Researcher: The target is a DUF5615 domain-containing protein from Cyanobacteriota: MTIAALYTDEDMSALVATLLRARGLDITTVPEQATLGKTDREQLEFAASTRRRILTHNRVDFERLHLQYMEEDKQHSGIIVVPQKNAYEVAQRIGILVSALTIEEIRNQLLYA

The starting minibinder is: MKEELRKQIKILLERKENQEKQYKKVKKAAEETGDKSFLKYMKEEFKKKDAAYNEVILEVAKKLLKA

A model of the two together, with the target as the first chain:
């Protein structure tokens, strides 16, 4: 029953990250991990290798990656597609997603906030 | 016959079913918040994701029939 660990790209609002941390979530970012310049596939692989759910604004590319992983029988720790919206609203929705589901239920899932 | 392709279809069907189950759990939790725009958004995105699973399953099934 561990708290969900999250990973997000540099485009995610700093306010969103702050609000998620205030909810007790463990979140880290591309700048903090020095993973800038990786492709979307490489970012997903990094998040999976560190057992973190990836938060992304890039819906289309990560939808495609998710299905490619299914076809290739590859695993990831979860993808959460985050719209460009009010940070408080987004953080609340992400909170609902990660509290309603266990880490095992989020594994290999594509979720929409 | 390609056993790998059959295994892929089984995995895809299982994951399609699991993601629907998870959608229902999140929907129930979100209903308690009264956030109607989130519920509408989630329903629309679930339909797109379910259709994408169906598309990939069909593609793999076509490959299996050609093997």
């Amino acid at each position: 029953m561990t708290i969900a660990a999250l990973y997000t790209d540099e485009d995610m609002s700093a306010l969103v990250a702050t609000l998620l941390r205030a909810r007790g979530l463990d979140i880290t970012t591309v700048p903090e991990q020095a993973t800038l310049g990786k492709t979307d596939r490489e970012q997903l692989e990094f998040a999976a290798s560190t057992r973190r759910r990836i938060l992304t604004h890039n819906r289309v590319d990560f939808e495609r990656l998710h299905l490619q992983y299914m076809e290739e029988d590859k695993q990831h720790s979860g993808i959460i597609v985050v719209p460009q919206k009010n940070a408080y609203e987004v953080a609340q929705r992400i909170g609902i997603l990660v509290s309603a589901l266990t880490i095992e239920e989020i594994r290999n899932q594509l979720l929409y906030a | 016959m390609k056993e790998e392709l059959r295994k892929q279809i089984k995995i895809l069907l299982e994951r399609k079913e699991n993601q629907e189950k998870q959608y229902k759990k999140v929907k129930k939790a979100a209903e308690e918040t009264g956030d109607k725009s989130f519920l509408k958004y989630m329903k629309e995105e679930f339909k797109k994701k379910d259709a994408a699973y169906n598309e990939v399953i069909l593609e793999v099934a076509k490959k299996l029939l050609k093997a």

Where does it sit?

Modeller: Its two helices lie across a partly hydrophobic target surface that includes Met70, Ile96, Leu97, Leu101, Leu110 and Tyr112, with charged residues such as Arg59, Glu63 and Arg93 nearby. Every structure and binding effect here is a computational prediction, not a measurement.

Researcher: How would you label N18S+A30W+F38Y: beneficial, detrimental or neutral?

Modeller: Detrimental, by prediction. Binder Phe38, in helix 2, starts against target Arg93, Ile96, Leu97 and Ala113, while the two helix 1 positions only graze the target. An added hydroxyl and a bulky tryptophan may crowd that patch, but the variant has no reliable pose to show it.

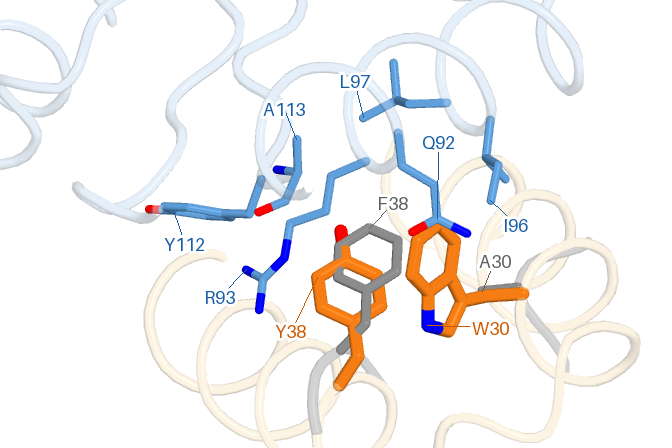
F38Y and A30W near target Arg93, Ile96 and Leu97, with old side chains gray, new ones orange and target residues blue. Dashes in these pictures mark polar contacts in a single prediction; the text goes by what most predictions agree on, which may be fewer bonds.

Researcher: Does R15Q+K25Y+Y53I enhance binding?

Modeller: No, it greatly reduces predicted binding, and the pose becomes uncertain. The edits remove binder Lys25's salt bridge to target Glu105, the Tyr53 ring that rests on target Met70, and the lightly touching Arg15. Any of these could contribute.

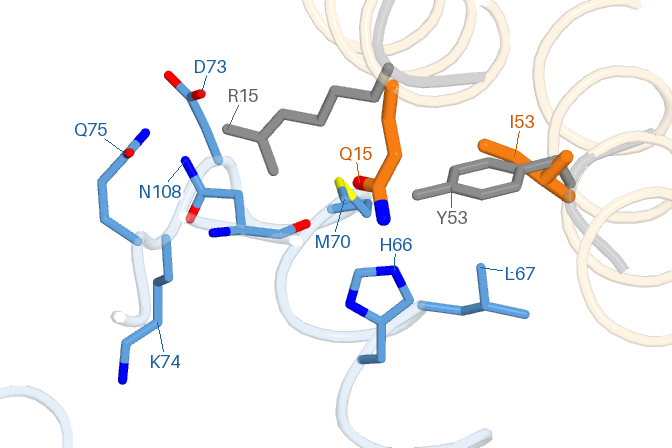
R15Q and Y53I overlaid on the parent pose, near target Met70, Asp73 and Asn108.

Researcher: Does F38A+A52G leave the target bound more firmly than the parent sequence does?

Modeller: No, less firmly in the model, with no dependable placement. Alanine is probably too small to cover binder Phe38's patch. Binder Ala52 has no lasting contact, but glycine could loosen helix 2.

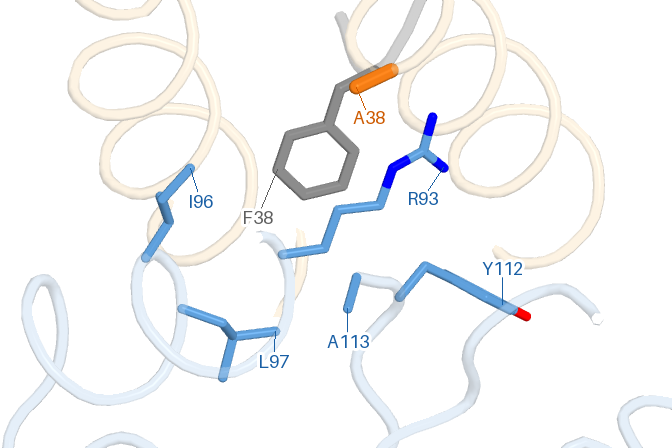
F38A beside target Arg93, Ile96, Leu97 and Ala113.

Researcher: Does I11N+A29L+Y41W reduce binding?

Modeller: No, predicted binding holds. Binder Leu29 rests on target Ile96, Ser99 and Ala100. Trp41 keeps the old tyrosine's contact with target Tyr112, reaches Arg59 and hydrogen-bonds to the Ala113 backbone. Binder position 11 stays marginal. The added contacts bring no clear gain, so the parent sequence stays.

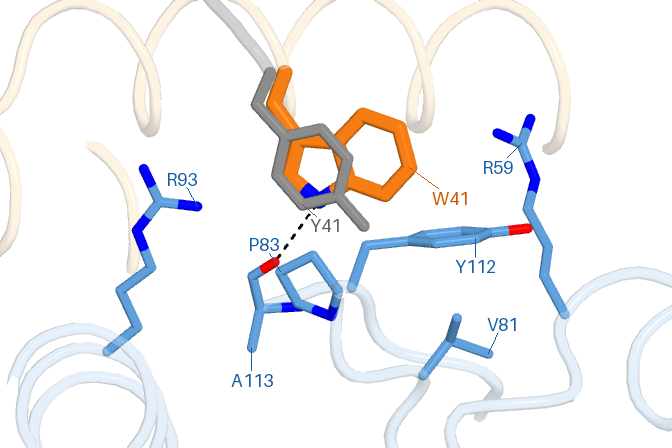
Y41W beside target Arg59, Tyr112 and Ala113.

Researcher: Which label fits L12V+K25S+F38L?

Modeller: Strongly detrimental, as computed, with no trustworthy pose. Serine cannot replace binder Lys25's salt bridge or its packing on target Leu101. The other edits shrink binder side chains near target Met70 and Ile96, so the losses may add up.

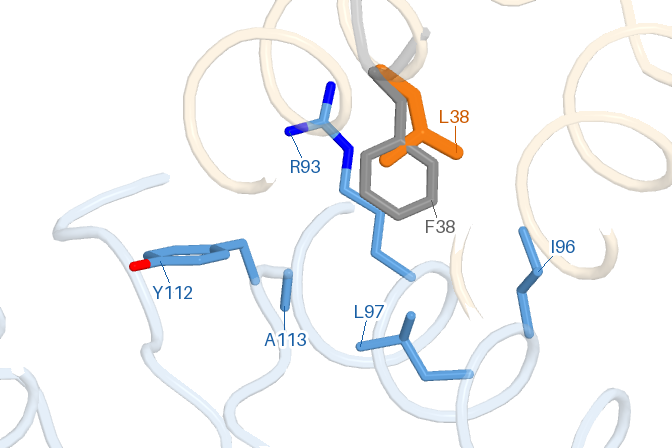
F38L overlaid on the parent pose, near target Arg93, Ile96 and Leu97.

Researcher: Does A30F improve binding?

Modeller: No, predicted binding is essentially unaltered, and the edit is left out. The new helix 1 ring lies on target Arg93 and Ile96, but binder Thr33 and Phe38 lose Ile96, and binder Ser37 loses its hydrogen bond to Arg93. It looks like an exchange of contacts.

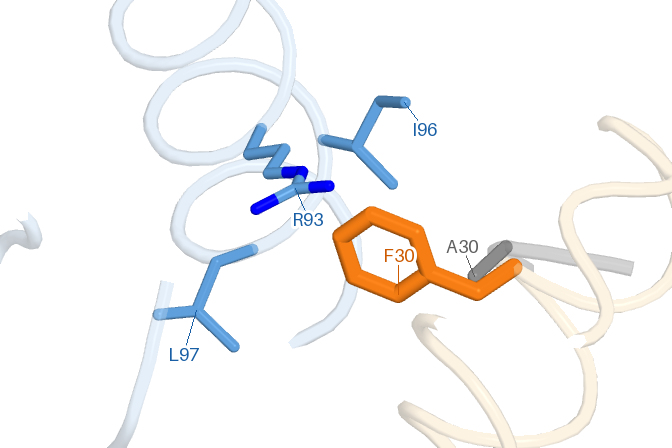
A30F beside target Arg93, Ile96 and Leu97.

Researcher: Is the target held more firmly with T33S+F38M?

Modeller: No, about as firmly in the model, so neither edit is kept. Binder Ser33 largely lets go of target Ile96, while Met38 retains target Arg93, Ile96 and Ala113 but not Leu97. A long, flexible hydrophobic side chain can apparently stand in for the ring.

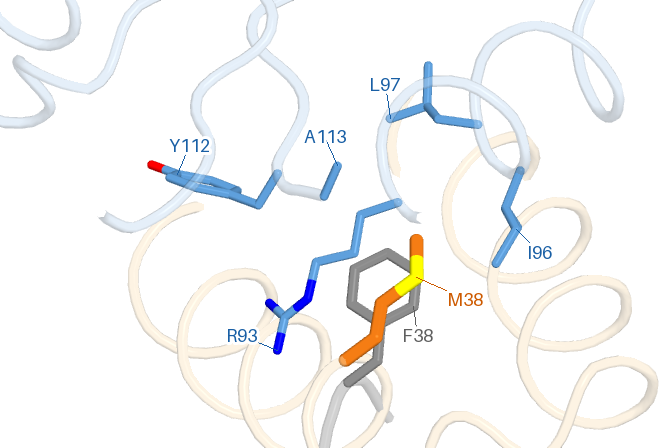
F38M beside target Arg93, Ile96, Leu97 and Ala113.

Researcher: Does D35K+K48M+E59L weaken binding?

Modeller: Yes, predicted binding falls and the pose is unresolved. Each edit removes a like-charge pairing, with target Glu89, Arg59 and Glu71 respectively. However, binder Asp35, in the loop, also forms a salt bridge with target Arg93, which lysine would repel. That cost may outweigh the relief.

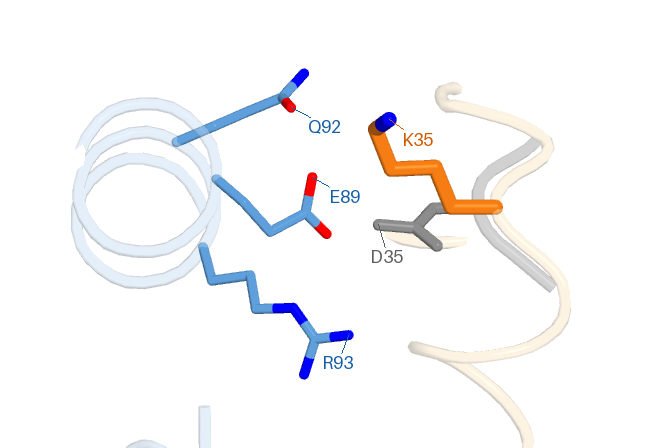
D35K beside target Glu89, Gln92 and Arg93.

Researcher: Is A29Y+F38Q+Y41E beneficial, detrimental or neutral?

Modeller: Strongly detrimental in the prediction, with no credible pose. Both helix 2 rings, which cover the target from Ile96 to Tyr112 and Ala113, become polar side chains likely ill suited to that surface. Binder Tyr29 also adds bulk near target Ala100.

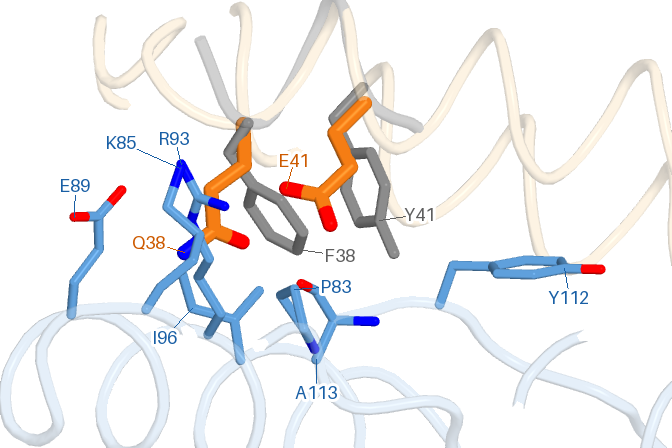
F38Q and Y41E overlaid on the parent pose, near target Arg93, Ile96 and Tyr112.

Researcher: Does Q8R enhance binding?

Modeller: Yes, it enhances predicted binding and joins the parent sequence. Glutamine and arginine at this helix 1 position both hydrogen-bond to the backbone of target Glu71, so the contacts don't explain the gain. A positive charge may suit this acidic stretch.

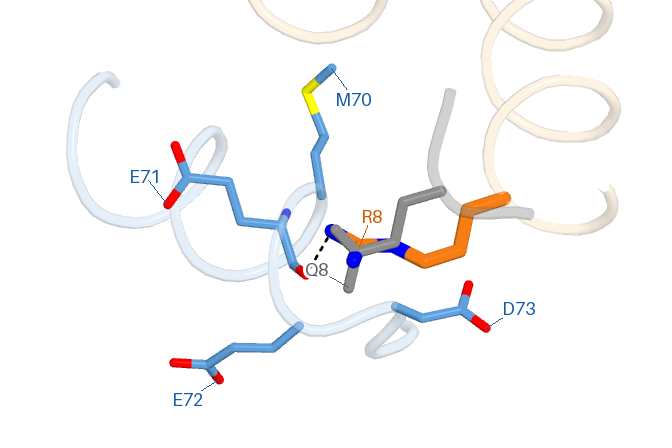
Q8R beside target Glu71, Glu72 and Asp73.

Researcher: Does S37E give a firmer hold than the new parent sequence?

Modeller: No, the modelled hold is about the same, and the edit is dropped. Binder Ser37 hydrogen-bonds to target Arg93, whereas glutamate sits near the like-charged target Glu89. That hydrogen bond seems dispensable.

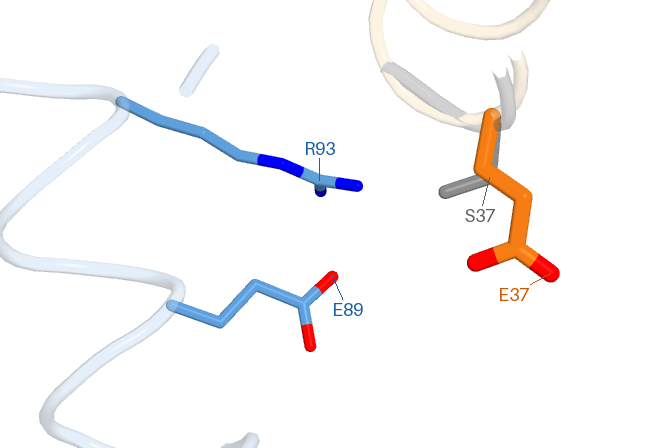
S37E beside target Glu89 and Arg93.

Researcher: Does M42V+E45R+A52M reduce binding?

Modeller: No, it increases predicted binding, and all three helix 2 edits carry forward. Binder position 45 trades a salt bridge with target Arg59 for one with Glu63, still touching Tyr112 and still beside a like charge. Binder Met52 packs against target Leu67, which alanine only brushed, and Val42 makes no steady contact. The added hydrophobic packing is a plausible cause, but it isn't isolated.

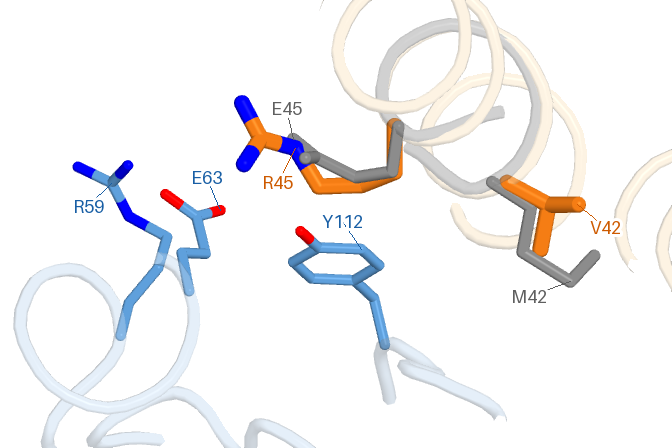
E45R and M42V near target Arg59, Glu63 and Tyr112.

Researcher: What label does L12K+F38G+M52Q get?

Modeller: Strongly detrimental, by prediction, and the binder has no convincing placement. In the parent sequence these residues cover target Met70, the Ile96 patch and Leu67 respectively. Replacing them with a charge, a glycine and an amide probably strips hydrophobic packing along the interface.

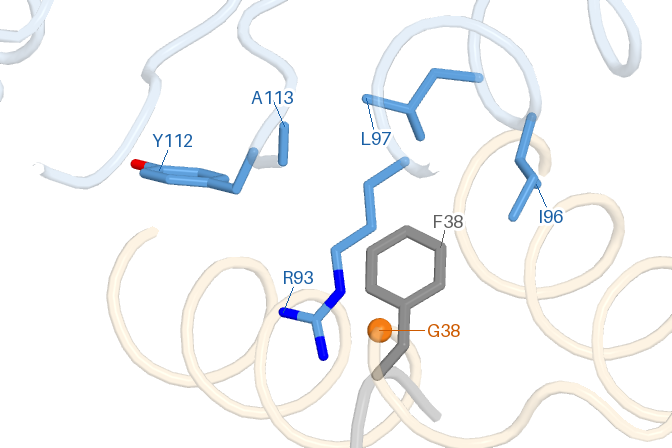
F38G overlaid on the parent pose, near target Arg93, Ile96 and Ala113.

Researcher: Does A30F+K49M strengthen binding?

Modeller: Yes, predicted binding improves, and both edits stay. Binder Phe30 covers target Arg93, Ile96 and Ala113, again displacing contacts made by binder Thr33 and Ser37. Binder Met49 gives up lysine's hydrogen bond to the target Leu110 backbone but packs against His66 as well as Leu110. A30F alone was neutral, which points toward K49M, though the parent sequence has changed since.

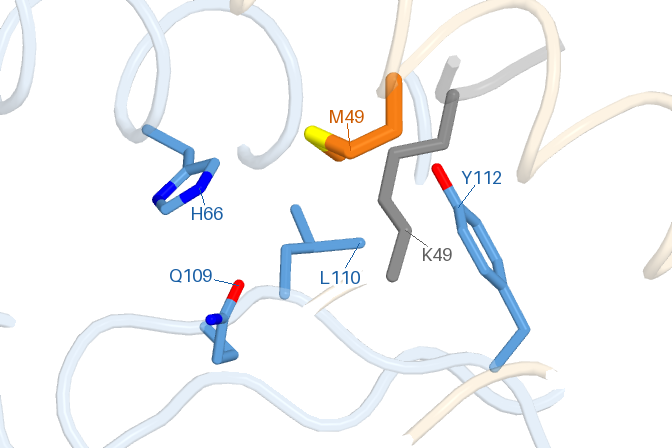
K49M beside target His66, Leu110 and Tyr112.

Researcher: Is the target bound more firmly with K7R+Q19S+S37D?

Modeller: Yes, more firmly in the model, and all three are kept. Binder Arg7 forms a salt bridge with target Asp73, where lysine had no stable contact. Binder Ser19 loses glutamine's packing on target Gln109 and its hydrogen bond to the Leu110 backbone, while binder position 37 has no steady partner before or after. The salt bridge may explain the gain, though no variant tests it alone.

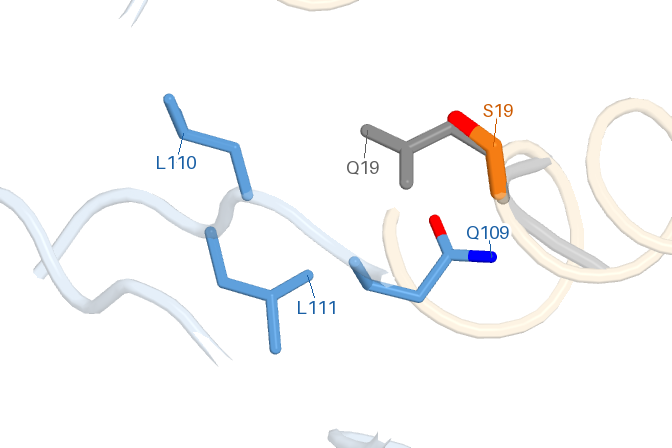
Q19S beside target Gln109, Leu110 and Leu111.

Researcher: Does A29L reduce binding?

Modeller: No, predicted binding holds, and the parent sequence is unchanged. Leucine settles on target Ile96 and Ala100, but binder Gln22 and Lys25 lose some contacts around target Leu101 and Glu105. As in the earlier trial with this edit, extra packing here yields no clear benefit.

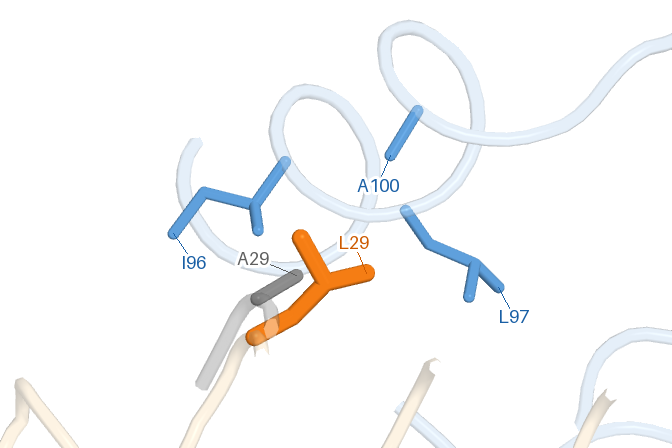
A29L beside target Ile96, Leu97 and Ala100.

Researcher: Which design is best overall?

Modeller: The one carrying K7R+Q8R+Q19S+A30F+S37D+M42V+E45R+K49M+A52M, predicted to bind far better than the start, with a confidently modelled interface: MKEELRRRIKILLERKENSEKQYKKVKKAFEETGDKDFLKYVKERFKKMDAMYNEVILEVAKKLLKA

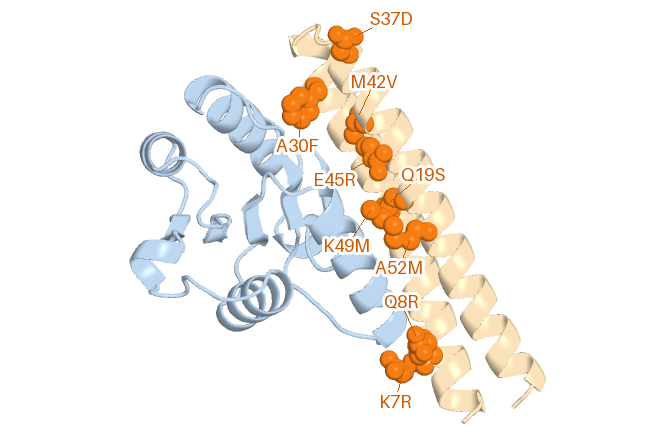
The final complex, with the target pale blue, the binder pale orange and side chains that differ from the start as orange spheres.

Researcher: What does this target want from a binder?

Modeller: The predictions favor hydrophobic coverage of two areas. Binder Phe30 and Phe38 cover the target's Arg93, Ile96 and Ala113 patch, with binder Val26 on target Leu97. Binder Leu12, Met49, Met52, Tyr53 and Val56 cover target His66, Leu67, Met70 and Leu110. Between these areas, a ring at binder position 41 rests on target Tyr112.

Around them, the predictions favor arginines at binder positions 7 and 8, by target Glu71 and Asp73, and salt bridges from binder Lys25, Asp35 and Arg45 to target Glu105, Arg93 and Glu63.

They disfavor variants with small or polar residues at binder position 38, where only methionine appeared in a variant that held level. Variants removing the charge of binder Lys25 or reversing that of Asp35 also fare worse. All of those involved several edits, so the individual blame is uncertain.